Side Chain Edits in an Antibody Against an Intracellular Sulfur Oxidation Protein

The target is an intracellular sulfur oxidation protein, with this sequence: MSTLLLITSAPTSIHAWHALGLAQALKSKNEDFRVFFYQDGVQVANDFQWVPDDQRNLTHEWQKLSIRLPVCVSAALARGITDAENASRHQLSHHNLANNFELVGLGELADAVQSASRLLQF

The binder is an antibody Fv that starts as: VH: QVQLVQSGAEVKKPGASVKVSCKASGYISKYDSMHWVRQAPGQGLEWMGRISIGDGGTKYAPRLQDRVTMTRDTSTSTVYMELSSLRSEDTAVYYCARYDDYDLLGLDVWGQGTTVTVSS VL: DVVMTQSPLSLPVTLGQPASISCKSSQSVLLLNIMTLLNWFQQRPGQSPRRLIYKASNRSSGVPDRFSGSGSGTDFTLKISRVEAEDVGVYYCMQDLLFPLTFGQGTRLEIK

Here is the predicted structure of the unmutated complex.
């Protein structure tokens, strides 16, 4: 059984944290799953997002999972998140994509939806 | 601005193969794919398949998958469609069209078409 | 395969009058309750197809505002508010949610 976790909520939302919790549980049980960050969920990939010292950093928690972290490129760019290649392509002054996150096209989301046996949206 | 320019018309005999080229001018992103669509005389549009620009991955229409091959040459911004074991019903205009997989903005740029005639 | 069914297949219209073309899919073409992957193309005589509408209701750049797309689920409509002579041609709907991509049969629009 393959599960797709679609994360559309910003890191300030409890739903984004629920997605992380489920991913951790699925990984610990060696279950087949994939994640995709879309809409406001792409904000997790912002390397410059500040988090108070007494709180967990959702970006760092995703990085610890050592899984593929695909992020919608157009949603990310629209929200000020880019890698070096897309910054150059769009003549942006710098780049801020957090390590291990990957900017991908919506074609990859469409493929993931078609191949998953179930989808959970956060 | 992206333009797609296809190779010229072909006349083939049944059983032969044809290879049509489609050259892009302007920017083609690694997120794009190139699709092939054909149109038999007086008929509608039939999707044949596509090739991803970034990784060369292909998907073919099931009716054609044993006869069609798509390849790309990134150094010349050119894709190719080869159709083998030609039959008279393969007589059609063959179009290439760019698919923007970045935002799922379907076939937004089309080539001028290549007429392939299969006759004995 | 997703079957796309257009009606009418032949559409004679008086200049300046509205036209409406229906497209029905054999299953939903909605991705994740977020976007509908339904497109409309125009093919003028002797020319390559030209995309008019993407994602059910968005006009492509350069398409006059007399063209509009609407619909949801499996039922879609292309409307031309006032038909002009340059609108003669064949109109196709296409779904791009599932491979193979599939087109409707086409609707031939003519001025009567």
């Amino acid at each position: 059984m393959s599960t797709l976790l679609l994360i559309t909520s910003a890191p300030t939302s409890i739903h984004a944290w629920h997605a992380l919790g489920l991913a951790q549980a699925l990984k610990s049980k060696n279950e087949d799953f994939r994640v995709f960050f879309y809409q406001d969920g792409v904000q997790v990939a912002n390397d410059f997002q500040w988090v108070p010292d007494d709180q967990r950093n959702l970006t760092h928690e995703w990085q610890k999972l050592s899984i593929r972290l695909p992020v919608c490129v157009s949603a990310a760019l629209a929200r000020g998140i880019t890698d070096a290649e897309n910054a150059s392509r769009h003549q942006l002054s710098h780049h801020n994509l957090a390590n291990n996150f990957e900017l991908v096209g919506l074609g990859e989301l469409a493929d993931a939806v078609q191949s998953a046996s179930r989808l959970l949206q956060f | 601005q992206v333009q797609l320019v296809q190779s010229g018309a072909e006349v083939k005999k049944p059983g032969a193969s044809v290879k049509v080229s489609c050259k892009a001018s302007g920017y083609i992103s690694k997120y794009d794919s190139m699709h092939w669509v054909r149109q038999a005389p007086g008929q509608g549009l039939e999707w044949m398949g596509r090739i991803s620009i970034g990784d060369g991955g292909t998907k073919y229409a099931p009716r054609l998958q044993d006869r069609v091959t798509m390849t790309r040459d990134t150094s010349t911004s050119t894709v190719y469609m080869e159709l083998s074991s030609l039959r008279s019903e393969d007589t059609a205009v063959y179009y290439c069209a760019r698919y923007d997989d970045y935002d799922l903005l379907g076939l937004d740029v089309w080539g001028q078409g290549t007429t392939v005639t299969v006759s004995s | 395969d997703v079957v796309m069914t257009q009606s009418p297949l032949s559409l004679p219209v008086t200049l300046g009058q509205p036209a409406s073309i229906s497209c029905k899919s054999s299953q939903s073409v909605l991705l994740l309750n977020i976007m509908t992957l339904l497109n409309w193309f125009q093919q003028r005589p002797g020319q390559s197809p030209r995309r008019l509408i993407y994602k059910a209701s968005n006009r492509s750049s350069g398409v006059p505002d007399r063209f509009s797309g609407s619909g949801s689920g499996t039922d879609f409509t292309l409307k031309i508010s006032r038909v002009e002579a340059e609108d003669v041609g064949v109109y196709y709907c296409m779904q791009d949610l599932l491979f193979p991509l599939t087109f409707g049969q086409g609707t031939r629009l003519e001025i009567k």

Numbering is sequential along each chain. The target's site includes a hydrophobic patch (L6, L106, L109, A110, V113 and L119) bordered by D111 and Q114. It continues across L103, V104, V73 and S74 to the polar residues E85, N86 and R89.

All structures, and all verdicts on binding, are computed rather than measured. Each candidate is made from the baseline, the best design so far, and compared with it.

Problem: Light L31, in CDR-L1, rests against target V113. What does light L31F do?

Solution: Predicted binding is improved. The phenylalanine keeps V113 and also reaches target L109 and A110, so the larger nonpolar side chain probably covers this helix more fully. The edit joins the baseline.

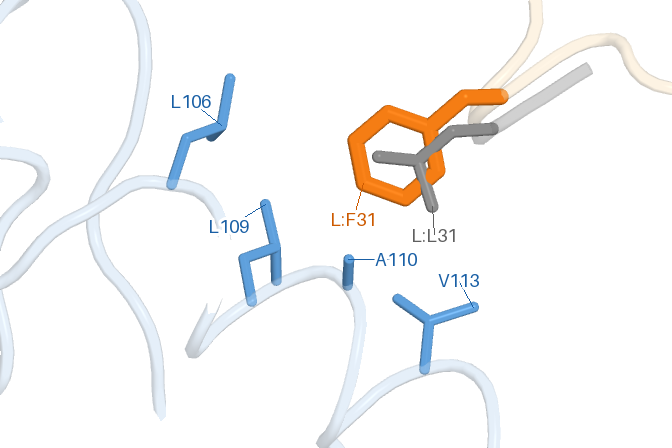
Light L31F, with the old side chain in gray, the new one in orange, and target L106, L109, A110 and V113 in blue. Throughout, dashed lines are the polar contacts of just the one model drawn; the description keeps to bonds found in a majority of the models.

Problem: The next residue is also a leucine. How does light L32M fare?

Solution: It underperforms in silico and is dropped. The leucine nestles against target L6 and L109, whereas methionine lies against V113 and L119. Both are hydrophobic, but the branched shape may fit here better than a flexible chain.

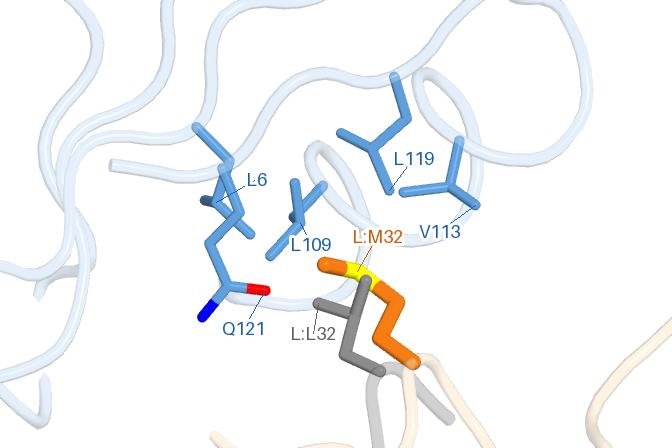
Light L32M, with target L6, L109, V113, L119 and Q121.

Problem: Heavy L104H puts a polar ring into CDR-H3. What follows?

Solution: Predicted binding is about the same, and the baseline stays. Leucine touches target L106 and A110, while histidine finds no lasting partner. Elsewhere, heavy D101 loses hold of target G107 and heavy K30 loses its packing against E85, but heavy Y102 gains hydrogen bonds to target N86 and H90, and heavy Y31 meets L103. These shifts may offset one another.

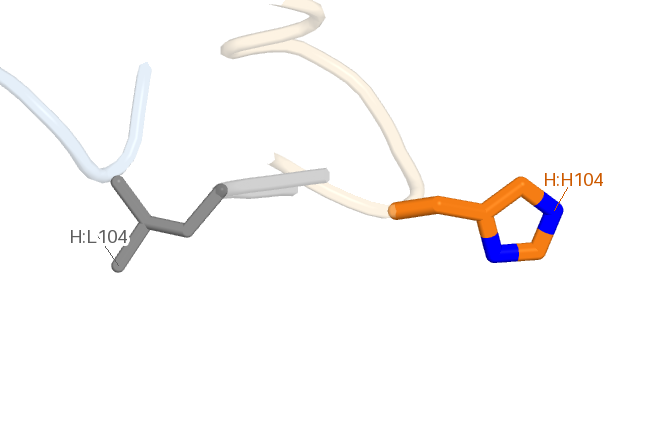
Heavy L104H, with the old binder laid onto the new pose and no target residue near enough to draw.

Problem: Light F31Y adds only a hydroxyl. How much does that matter?

Solution: The candidate is far less likely to bind, by the model. Phenylalanine sits against target L109, A110 and V113, but with tyrosine the antibody cannot be placed reliably. There are no new contacts to inspect, though burying a hydroxyl on a nonpolar surface is a plausible cost. Light F31 stays.

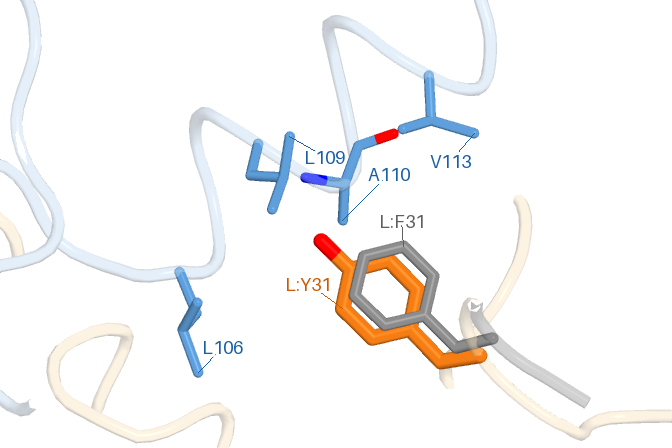
Light F31Y, with target L106, L109, A110 and V113.

Problem: In CDR-H1, heavy Y31F takes a hydroxyl away. Which way does this go?

Solution: The predicted effect is strongly negative, so the tyrosine is kept. It hydrogen bonds to target N86 and touches V73, V104 and G105, of which phenylalanine retains only V104. Contacts from heavy K30 to target E85 and from light F99 to Q114 also go, although light L32 picks up V113. The hydroxyl here has a polar partner and probably holds the ring in place.

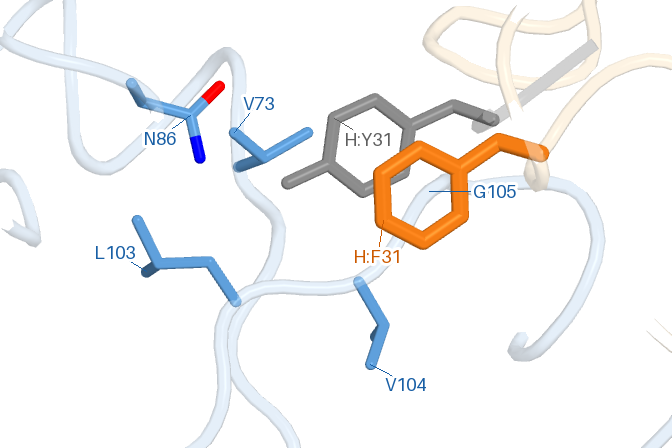
Heavy Y31F, with target V73, N86, L103, V104 and G105.

Problem: Heavy Y27, in the same loop, lies beside positively charged target R89. What comes of heavy Y27D?

Solution: The predicted effect is neutral, and the baseline stands. Tyrosine leans on R89 and hydrogen bonds to it, while aspartate makes no persistent contact, perhaps being too short to pair with the arginine. The tyrosine's contact appears dispensable.

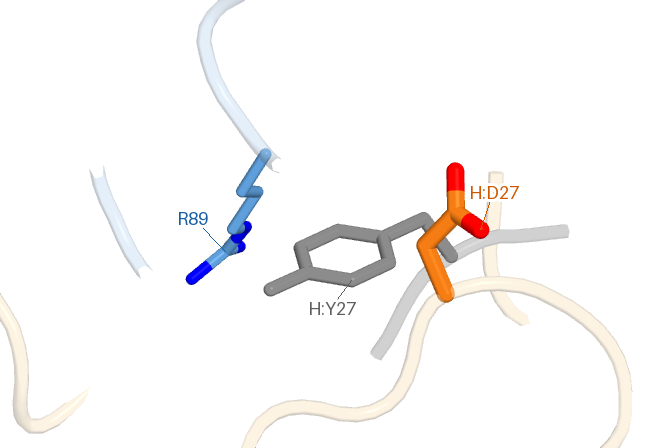
Heavy Y27D, with target R89.

Problem: What happens when CDR-H1 and CDR-H3 change together, in heavy Y31K+D101G?

Solution: Predicted binding is greatly reduced, and neither edit is kept. In the baseline, heavy Y31 bonds to target N86, and the backbone of heavy D101 pairs with that of target L106 and G107. The candidate yields no dependable structure of the complex. Losing the ring could hurt, as could loosening the loop with glycine, but their shares cannot be separated.

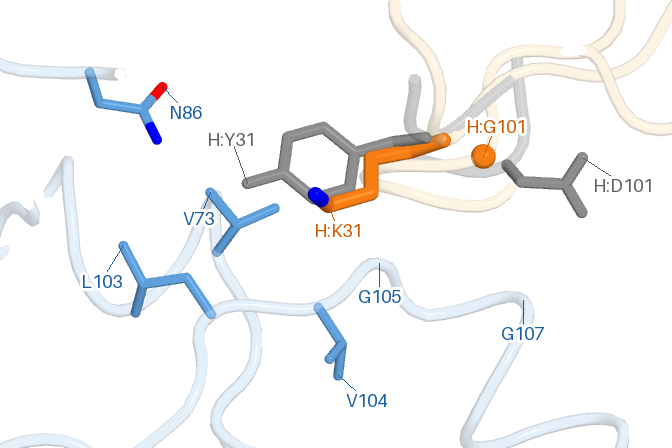
Heavy Y31K+D101G, with target V73, N86, L103, V104, G105 and G107.

Problem: Heavy Y27M sets a flexible, nonpolar side chain near target R89. What is the result?

Solution: The candidate performs much like the baseline in silico and is not adopted. Methionine gives up the tyrosine's hydrogen bond and packing with R89 and settles nowhere else on the target, while light L32 gains contact with target V113. Again, little seems to depend on heavy position 27.

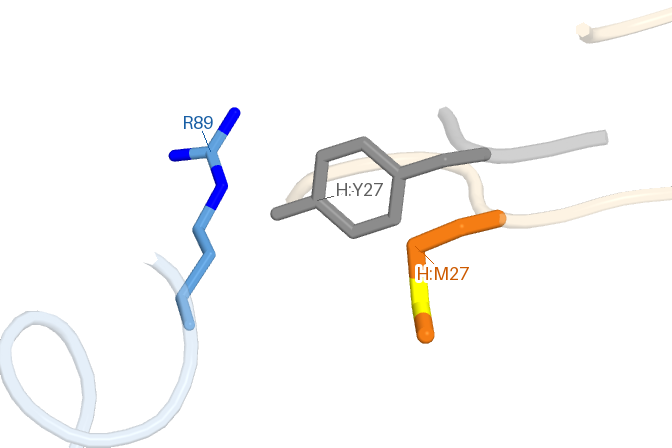
Heavy Y27M, with target R89.

Problem: Heavy D101 hydrogen bonds to the target through its backbone. How does heavy D101L turn out?

Solution: By the model, it is less likely to bind, so aspartate remains. Leucine preserves the backbone bonds to target L106 and G107 and still touches G107, so the local contacts do not explain the result. Farther off, heavy K30 and light F99 lose contacts with target E85 and Q114, while heavy Y31 and light L32 gain them with L103 and V113. The effect may be indirect, perhaps through loop shape.

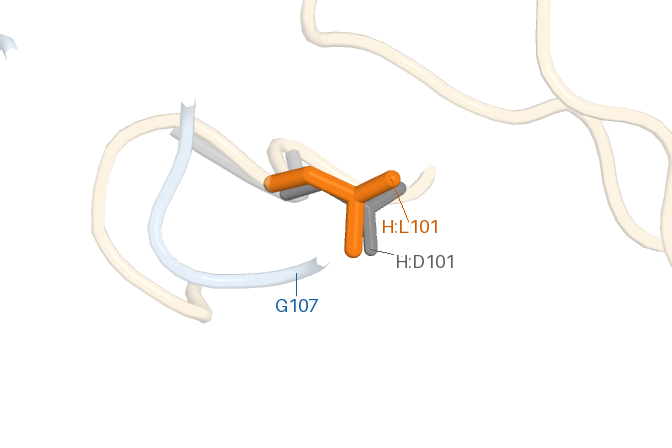
Heavy D101L, with target G107.

Problem: Heavy Y27F keeps the ring and removes the hydroxyl. Does the prediction move?

Solution: Predicted binding is essentially unchanged, and the baseline keeps its tyrosine. The ring still lies against target R89, without the hydrogen bond. That bond seems to contribute little, in contrast to the one from heavy Y31.

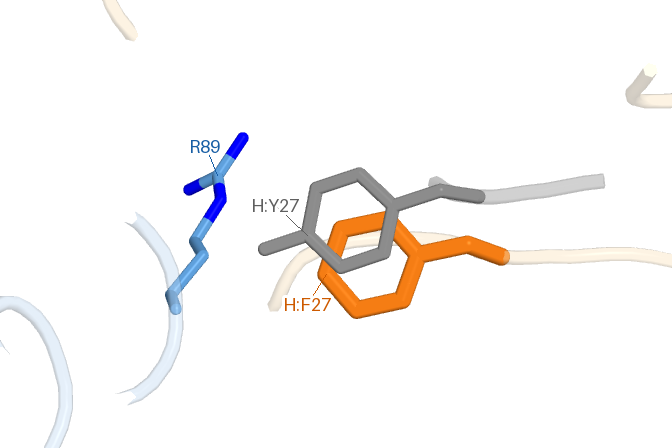
Heavy Y27F, with target R89.

Problem: Heavy Y102E+D103E places adjacent glutamates in CDR-H3. How does the pair do?

Solution: It outperforms the baseline in silico, and both edits are carried forward. Heavy E102 loses the tyrosine's contact with target S74, but keeps V73 and the backbone bond to L106, and forms a salt bridge with R89. Heavy E103 only grazes target S74 and L106, where aspartate hydrogen bonds to S74. Heavy Y31 also gains contact with target R89 and L103, including a bond to the L103 backbone. Charge pairing is a plausible cause, though this candidate alone cannot assign credit.

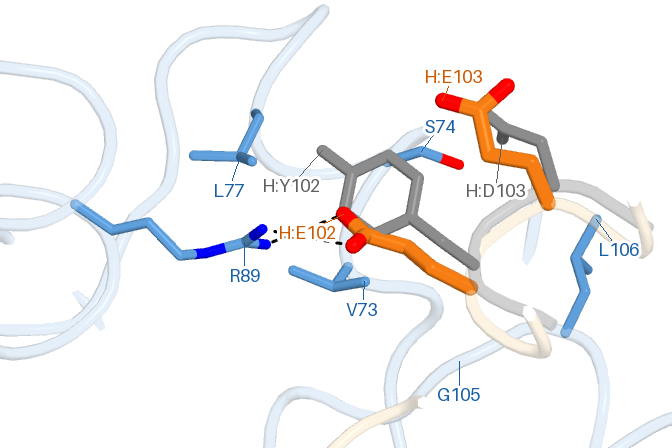
Heavy Y102E+D103E, with target V73, S74, L77, R89, G105 and L106.

Problem: What if heavy E103D undoes half of that pair?

Solution: The candidate is about as likely to bind, by the model, and heavy E103 stays. Aspartate replaces the glancing contact with a hydrogen bond to target S74, to no evident benefit. Since either acid serves, the preceding gain probably comes from heavy Y102E.

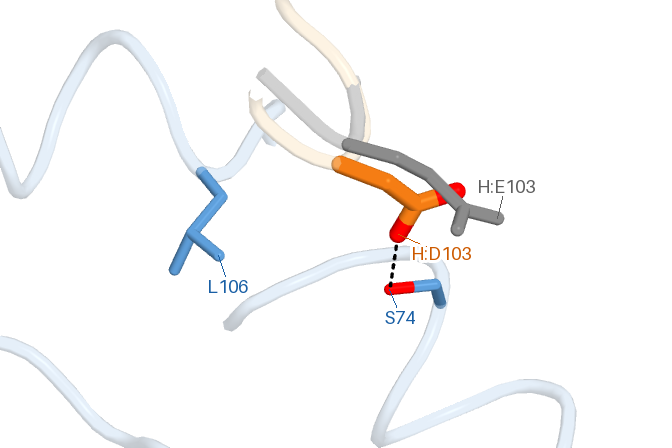
Heavy E103D, with target S74 and L106.

Problem: Heavy Y31W+E102W brings large aromatic rings to the interface. What do they do?

Solution: The candidate underperforms in silico by a wide margin and is set aside. Heavy W31 still touches target L103 and V104, but loses V73, R89 and the hydrogen bonds to N86 and the L103 backbone. Heavy W102 keeps target V73 and the L106 backbone bond and reaches L77, but gives up the R89 salt bridge. Added bulk apparently cannot replace these polar interactions, though neither edit is tested alone.

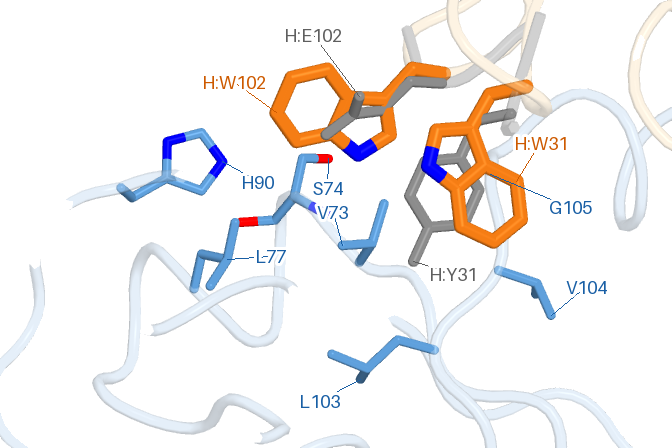
Heavy Y31W+E102W, with target V73, S74, L77, H90, L103, V104 and G105.

Problem: In CDR-L3, light F99T exchanges a ring for a small polar side chain. What is the outcome?

Solution: The predicted effect is positive, and the edit enters the baseline. Phenylalanine engages target Q114 only through a backbone hydrogen bond. Threonine keeps this and also bonds to Q114 through its side chain, whose hydroxyl likely suits the glutamine amide.

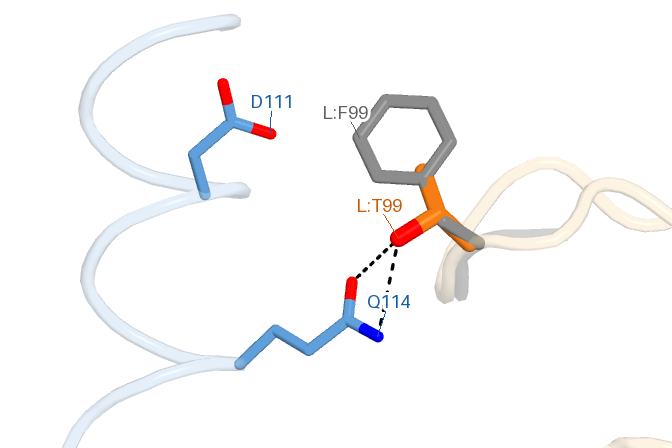
Light F99T, with target D111 and Q114.

The best design of the series combines light L31F+F99T with heavy Y102E+D103E, and its predicted binding is far better than that of the start. Its confidently modelled interface also shows salt bridges from heavy K30 to target E85 and from heavy R50 to target D111, and here heavy E103 does hydrogen bond to target S74.

Its sequence is: VH: QVQLVQSGAEVKKPGASVKVSCKASGYISKYDSMHWVRQAPGQGLEWMGRISIGDGGTKYAPRLQDRVTMTRDTSTSTVYMELSSLRSEDTAVYYCARYDDEELLGLDVWGQGTTVTVSS VL: DVVMTQSPLSLPVTLGQPASISCKSSQSVLFLNIMTLLNWFQQRPGQSPRRLIYKASNRSSGVPDRFSGSGSGTDFTLKISRVEAEDVGVYYCMQDLLTPLTFGQGTRLEIK

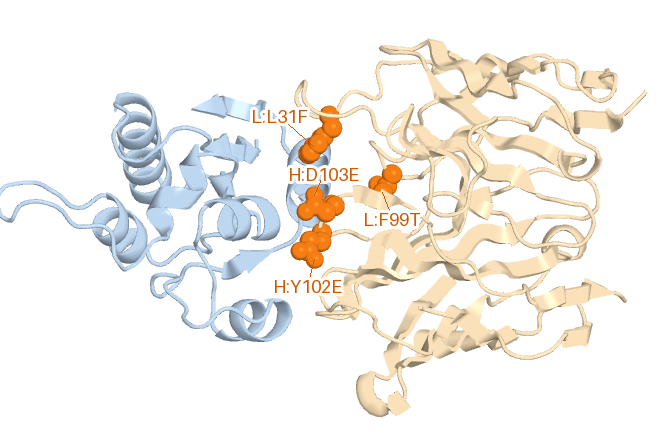
The whole final complex, with the target in pale blue, the binder in pale orange, and side chains that differ from the start as orange spheres.

What, then, does this target want from a binder? On its hydrophobic patch, the predictions favor phenylalanine at light 31 and leucine at light 32. Its polar residues are best met by matched partners: tyrosine at heavy 31 for target N86, glutamate at heavy 102 for R89, and threonine at light 99 for Q114. Heavy 101 and 102 also supply backbone bonds around target L106, with aspartate preferred over leucine at heavy 101.

The predictions leave freedom at heavy 27, accept either acid at heavy 103, and tolerate histidine at heavy 104. They argue against adding a hydroxyl to light F31, removing the one on heavy Y31, placing methionine at light 32, or making the paired heavy edits Y31K+D101G and Y31W+E102W.